# Designing a three-helix binder against L-fucose mutarotase

The target is an L-fucose mutarotase from the *Colletotrichum graminicola* species complex, an enzyme of the family that interconverts the two ring forms of L-fucose. The chain modelled may be only one domain of it.

Target sequence: MTLKGISPVISPDLLKILAQMGQGDEIVLGDAHFPAHSLCPPHVPILRADGITISRLLAGITPLLDLDNSGVPVVMIEPAKNDTYDASVEDDFRFSLKYDGEVAKTDRAAFYGRAKKAYAIVVTGENRKYSSVILKKGASSPYPKRKSNQTSHL

The starting binder was an 87-residue minibinder made of three helices.

Starting design: DAEFRRAFLQGAWEVRDEYQNSDDPIRRAVFVFVIDEKPREIKRVAERIYEEAQRRGLSEEEIRERSREAIRRIFEEAEREARREAQ

A model of the two together, with the target as the first chain:
């Protein structure tokens, strides 16, 4: 499905979700290990983005979603001690999302507790461990070309 | 280092946006390829520029310019390969 100005990785259902989310609502992009169906209550919509990486989704979401700037709008799971993982994931997400701020890291239980209260969950084809990410929507900006925290004064 | 990260990303994002928003479908496909396949190369570029910035005391503008140039080389190499494959 294609619409002018909308990335083809954004399904009609995802586009609807992004449009309906209000300020402070959260969306979860789950990696291949994220247990969306067993974790989330029935009222949380679960969308599928099979074969699509989180990085590609983030690049498509960036022009459609202003991030919260009153706190930390990007949350990921802290990798377990003694586990191997791809340390480039966080910076890769900053590149894709056009976000240069803090990424909050939480333990798995805290992440899951937050995720089951999300507005929606997207199940993705992302295989890198610890790649699941929560995004918090902020107020819409009238100047969309340079979206990041929108509040920097040096 | 948040100041380095900001300057580096500002340069990198200029190239990213050029390819993502291009009218040329080959460049849009290159954007997807780089996002999927080159995160480690981008990280290595960032590390190299960070070391140089610390050694030479580069300004934010100099970091941005070096970032833009280095990231462009990654995209241009992928673009050359994509155009060869299309022939």
């Amino acid at each position: 499905m294609t619409l002018k100005g909308i990335s083809p990785v954004i399904s009609p259902d995802l586009l609807k979700i992004l449009a309906q989310m209000g300020q402070g609502d959260e969306i979860v992009l789950g990696d291949a290990h994220f247990p969306a169906h067993s974790l989330c209550p029935p009222h949380v919509p679960i969308l599928r983005a099979d074969g699509i990486t989180i990085s590609r989704l983030l690049a498509g979401i960036t022009p459609l979603l202003d991030l919260d700037n009153s706190g930390v709008p990007v949350v990921m799971i802290e990798p377990a001690k003694n586990d191997t993982y791809d340390a480039s994931v966080e910076d890769d997400f900053r590149f894709s999302l056009k976000y240069d701020g803090e990424v909050a890291k939480t333990d798995r239980a805290a992440f899951y507790g937050r995720a089951k209260k999300a507005y929606a969950i997207v199940v993705t084809g992302e295989n890198r461990k610890y790649s699941s990410v929560i995004l918090k929507k902020g107020a819409s900006s009238p100047y969309p070309k340079r979206k990041s925290n929108q509040t920097s004064h040096l | 280092d948040a100041e380095f990260r900001r300057a580096f990303l500002q340069g990198a994002w200029e190239v990213r946006d050029e390819y993502q928003n291009s009218d040329d479908p080959i460049r849009r496909a290159v954007f997807v390829f780089v996002i999927d396949e080159k995160p480690r190369e981008i990280k290595r570029v960032a590390e190299r520029i960070y070391e140089e910035a610390q050694r030479r005391g580069l300004s934010e503008e100099e970091i941005r310019e070096r970032s833009r140039e280095a990231i462009r080389r990654i995209f241009e190499e992928a673009e050359r390969e994509a155009r060869r494959e299309a022939q």

In the predicted complex, helices 1 and 2 made most of the contacts and helix 3 added little beyond F75. The centre of the site was the target's F95, an aromatic side chain touched by the binder's L9, A12, W13, R16, I35, I42 and F75. Charged target residues surrounded it. On one side, the binder's D36 paired with the target's R56; on another, D17 paired with K98; and K43 reached D91.

The structures and the changes in binding described here are all computed; nothing was measured. Each variant was built on the best design so far, called the reference, and its edits were carried forward only if it was predicted to bind better.

## 1. I35V

Against the reference, here the starting design, I35V was predicted to leave a poorer binder. I35 sits on helix 2, where it lay against the target's S55, R56 and F95. V35 still touched S55 and R56 but no longer reached F95, and the binder's R16 lost its contact with S96. Valine is one carbon shorter than isoleucine, which probably left the aromatic F95 less well covered. The reference kept I35.

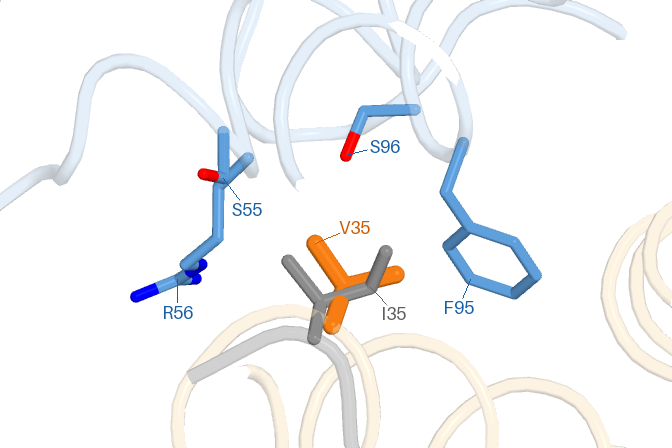
Close-up of I35V, with the old side chain in gray, the new one in orange and the target's S55, R56, F95 and S96 in blue. Throughout, dashed lines are the polar contacts of just the one model drawn; only those that persist from model to model count as bonds in the text.

## 2. P39Y and K43R

When P39Y and K43R were applied together, contact with the target was predicted to strengthen. Both positions are on helix 2. P39 had touched only the target's D92; Y39 hydrogen-bonded to D86 and also lay against S88, D92 and R128. K43 had paired with D91 and rested on S88. R43 kept both contacts and added A87, including a hydrogen bond to its backbone. Larger side chains with more polar reach plausibly suit this acidic, polar patch, but the two edits came together and their shares cannot be separated. Both entered the reference.

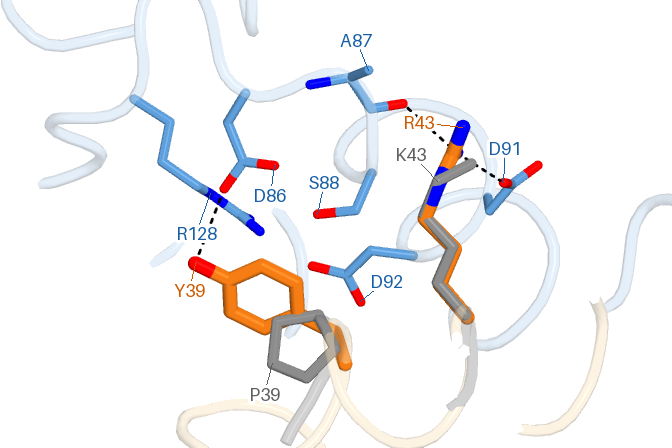
Close-up of P39Y and K43R, with the target's D86, A87, S88, D91, D92 and R128.

## 3. R16W

Per the model, binding after R16W moved sharply downward relative to the reference. R16, on helix 1, had hydrogen-bonded to the backbone of the target's F95 and S96 and lain along F95 and K98, even though its positive charge sat close to that of K98. W16 could not be placed with confidence, so its own contacts are unknown. The likeliest loss is the pair of backbone hydrogen bonds. R16 stayed in the reference.

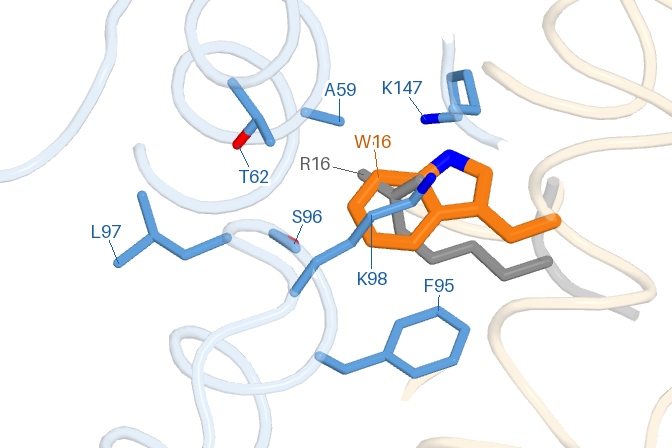
Close-up of R16W, with the target's A59, T62, F95, S96, L97, K98 and K147.

## 4. R16I

With R16I in place, the complex was predicted to form far less readily than the reference. The same arginine was replaced, this time by a smaller, purely hydrophobic side chain. I16 had no reliable modelled position either. Isoleucine's side chain cannot hydrogen-bond, so the arginine's links to the backbone of F95 and S96 could not have been kept. The reference was unchanged.

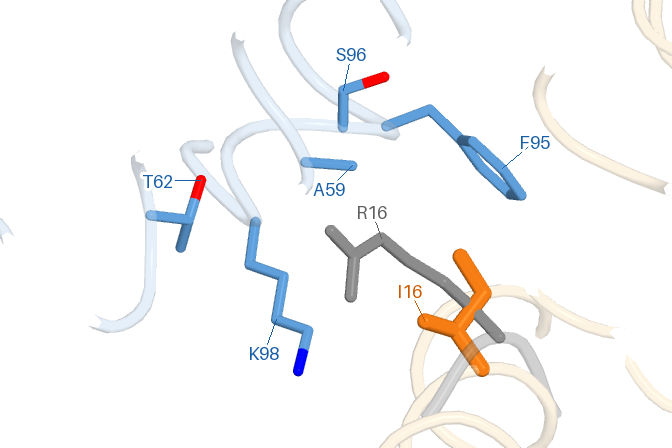
Close-up of R16I, with the target's A59, T62, F95, S96 and K98.

## 5. R16E and E60D

Against the reference, R16E combined with E60D was predicted to leave a much poorer binder. On charge alone, a glutamate near the target's K98 looks attractive, since it would replace a repulsion with an attraction. Yet the model settled on no dependable position for E16. E60, on helix 3, had no lasting contact with the target beforehand, and D60 was also placed uncertainly. The contacts do not explain the size of the drop, and the pairing prevents blaming either edit alone. Neither was kept.

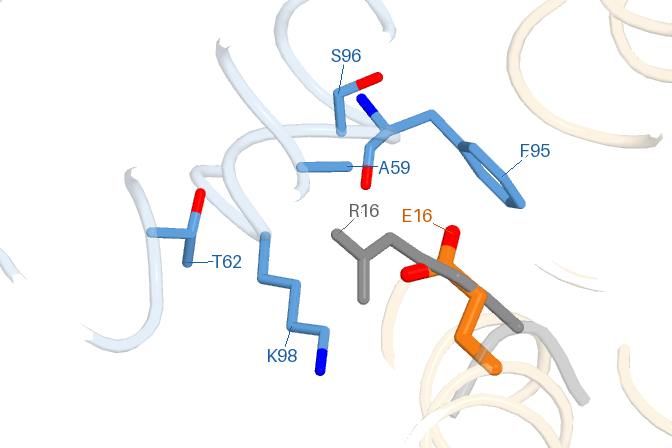
Close-up of R16E, with the target's A59, T62, F95, S96 and K98.

## 6. R5G

When R5G was applied, contact with the target was predicted to weaken greatly. R5, near the start of helix 1, had lain against the target's R94 and hydrogen-bonded to the backbone of D100, despite the like charge of R94 nearby. G5 has no side chain and held no lasting contact. Losing that hydrogen bond and packing surface probably accounts for much of the fall; glycine also tends to loosen a helix. R5 remained in the reference.

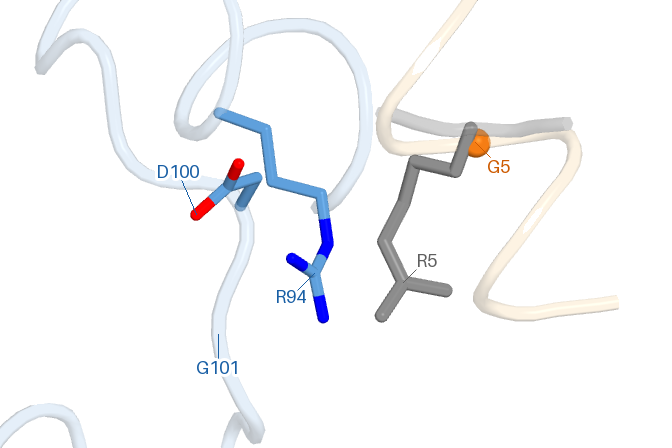
Close-up of R5G, with the target's R94, D100 and G101.

## 7. V32D

Per the model, binding after V32D moved upward relative to the reference. V32, on helix 2, had rested against the target's R56. D32 kept that contact and added a salt bridge to the same arginine, which the binder's D36 already engaged. Elsewhere, Y39 gave up its hydrogen bond to D86 and its contact with S88. A negative charge beside an arginine is a natural match, and it seems to have outweighed those losses. D32 joined the reference.

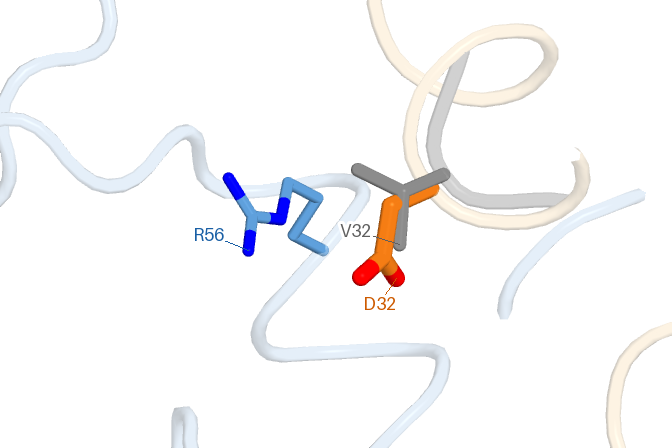
Close-up of V32D, with the target's R56.

## 8. Y39W

With Y39W in place, the complex was predicted to form far less readily than the reference. Y39 was by now touching the target's D92 and R128. W39 touched both of these and also D86 and S88, so the listed contacts grew while the prediction fell. They do not explain the result; the bulkier tryptophan may fit at a cost that a contact list does not show. Y39 stayed.

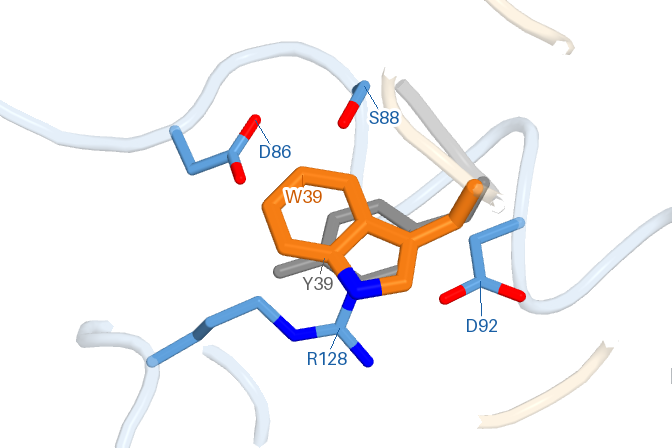
Close-up of Y39W, with the target's D86, S88, D92 and R128.

## 9. R40Y and I42L

Against the reference, R40Y and I42L together were predicted to leave a much poorer binder. Both lie on helix 2. R40 had formed a salt bridge with the target's D86, whereas Y40 only grazed it. L42 still lay against F95, as I42 had. Nearby, Y39 lost R128, and R43 lost its contacts with A87, including the backbone hydrogen bond. The missing salt bridge is a plausible contributor, since tyrosine carries no positive charge, but the edits were not separated. Neither was carried forward.

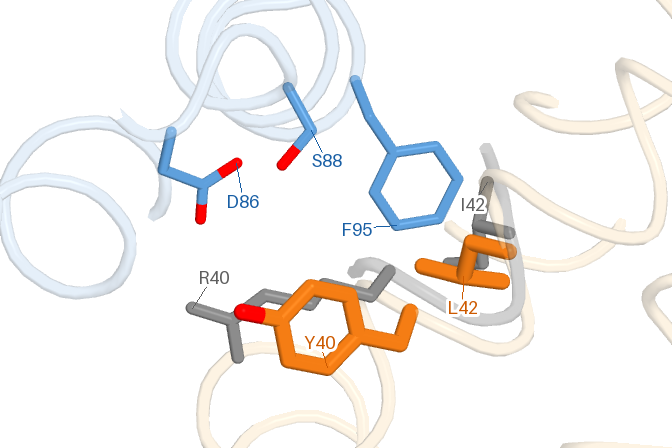
Close-up of R40Y and I42L, with the target's D86, S88 and F95.

## 10. D32E

When D32E was applied, contact with the target was predicted to weaken. E32 kept the salt bridge to the target's R56 but no longer lay against it, and R43 lost its salt bridge with D91. Glutamate carries the same charge on a longer, more flexible side chain, so the shorter acid may simply sit more snugly here. D32 remained in the reference.

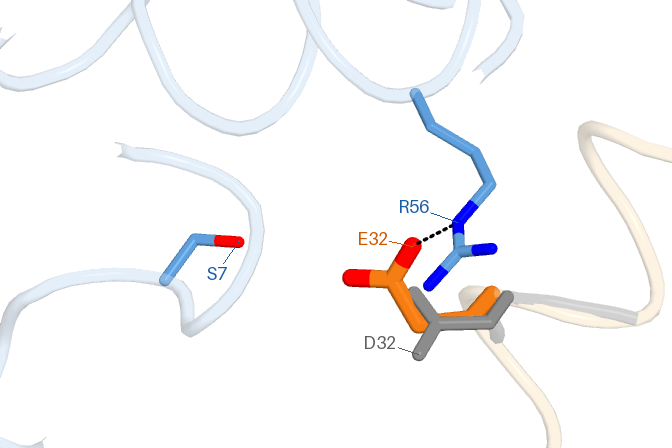
Close-up of D32E, with the target's S7 and R56.

## 11. R16Y

Per the model, binding after R16Y moved upward relative to the reference. Y16 lay against the target's F95, S96 and K98, as R16 had, and kept a hydrogen bond to the backbone of S96, though not the one to F95. L9 gained contact with F95, while W13 lost a hydrogen bond to the backbone of R94 and D17 no longer rested on K98. Tyrosine offers an aromatic face and a polar group without the arginine's charge near K98, a combination that may suit this spot. Y16 entered the reference.

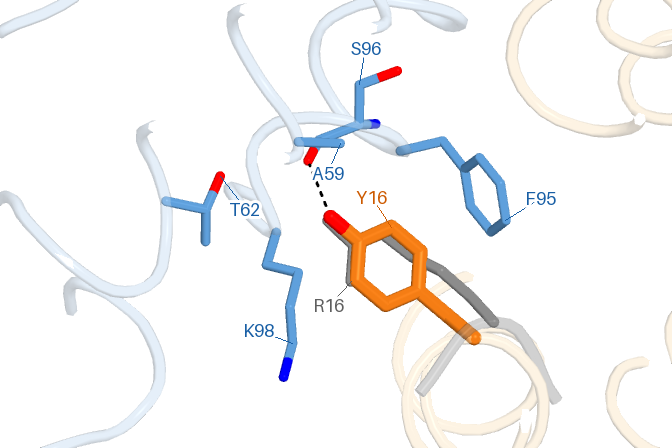
Close-up of R16Y, with the target's A59, T62, F95, S96 and K98.

## 12. Y16L and D32P

With Y16L and D32P in place, the complex was predicted to form far less readily than the reference. Y16 had contacted F95, S96 and K98, and D32 had paired with R56. Neither replacement could be positioned reliably. Leucine cannot hydrogen-bond through its side chain, and proline carries no charge and tends to disrupt helices, so either edit could have done harm. Both were dropped.

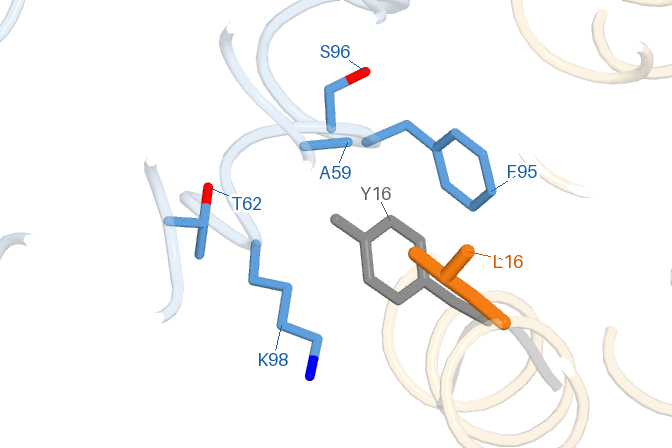
Close-up of Y16L, with the target's A59, T62, F95, S96 and K98.

## 13. Y39F

Against the reference, Y39F was predicted to leave the binder about as good as before. F39 kept the target's D92, lost R128 and gained S55 and F95. Around it, R5 and R43 gained salt bridges with D100 and D92, while D36 lost its hydrogen bond to T53 and R40 its salt bridge with D86. Gains and losses appear to balance, and the tyrosine's hydroxyl seems dispensable. The reference kept Y39.

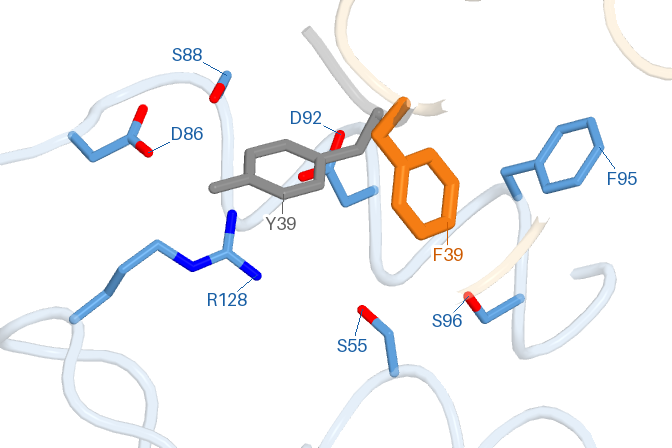
Close-up of Y39F, with the target's S55, D86, S88, D92, F95, S96 and R128.

## 14. R27K

When R27K was applied, contact with the target was predicted to persist essentially unchanged. Neither R27 nor K27, on helix 2, held a lasting contact with the target, and the positive charge was preserved, so little difference would be expected. The reference kept R27.

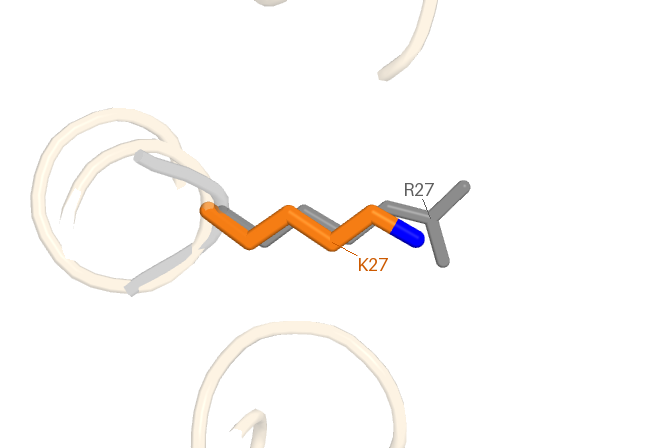
Close-up of R27K, with no target residue close enough to be drawn.

## 15. D36W

Per the model, binding after D36W moved sharply downward relative to the reference. D36, on helix 2, had hydrogen-bonded to the target's T53 and formed a salt bridge with R56. W36 still lay against both but made neither polar link. R5 exchanged its hydrogen bond to the backbone of D100 for a salt bridge with that residue, W13 lost contact with D100, and D32 no longer rested on R56. An uncharged tryptophan cannot replace an acid facing an arginine, which probably explains much of the loss. D36 stayed.

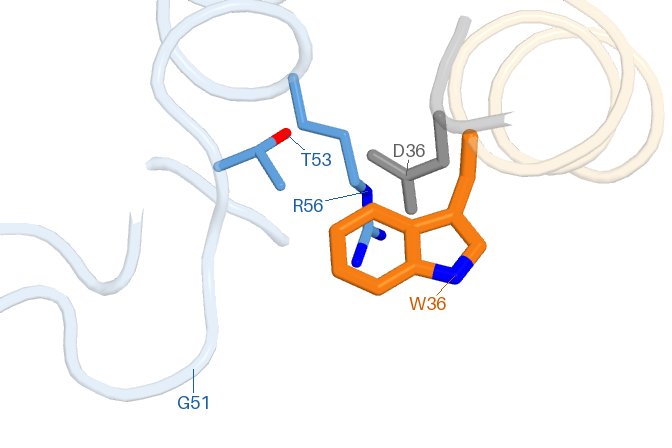
Close-up of D36W, with the target's G51, T53 and R56.

## The resulting design

The best design overall was the reference established by R16Y. It carried P39Y, K43R, V32D and R16Y, and was predicted to bind far better than the starting design.

Final design: DAEFRRAFLQGAWEVYDEYQNSDDPIRRAVFDFVIDEKYREIRRVAERIYEEAQRRGLSEEEIRERSREAIRRIFEEAEREARREAQ

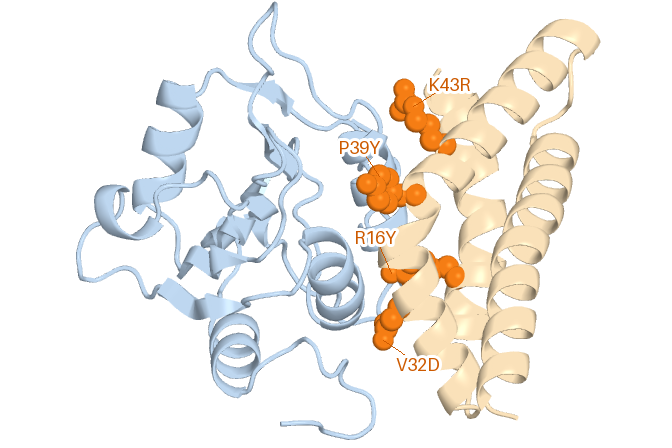
The whole final complex, target in pale blue and binder in pale orange, with the side chains that differ from the start shown as orange spheres.

## What this target wants from a binder

The predictions favor a hydrophobic cluster around the target's F95, ringed by charges matched to its neighbours. L9, A12, W13, I42 and F75 supply much of that cluster, though only I42 was varied, and only alongside R40Y. At position 35, isoleucine was favored over the shorter valine.

The target's R56 calls for acids on helix 2. Aspartate at 32 was favored over both valine and glutamate, and D36 should not give way to tryptophan. Near the target's D86, A87 and D91, arginines at 40 and 43 look suitable, but the evidence for each comes from paired edits. R5 is worth keeping for its hold on R94 and D100, at least in preference to glycine.

Position 16 is the most demanding. Tyrosine was favored over arginine, while tryptophan and isoleucine fared far worse, as did glutamate and leucine in paired edits. An aromatic ring alone is therefore not enough there, and neither is a charge opposite to K98. Position 39 accepts tyrosine or phenylalanine about equally, but not tryptophan.

The predictions advise against filling these polar edges with bulk or grease at the expense of charge pairs and hydrogen bonds, and against judging an edit by how much it touches: W39 touched more of the target and was still predicted to bind far less well.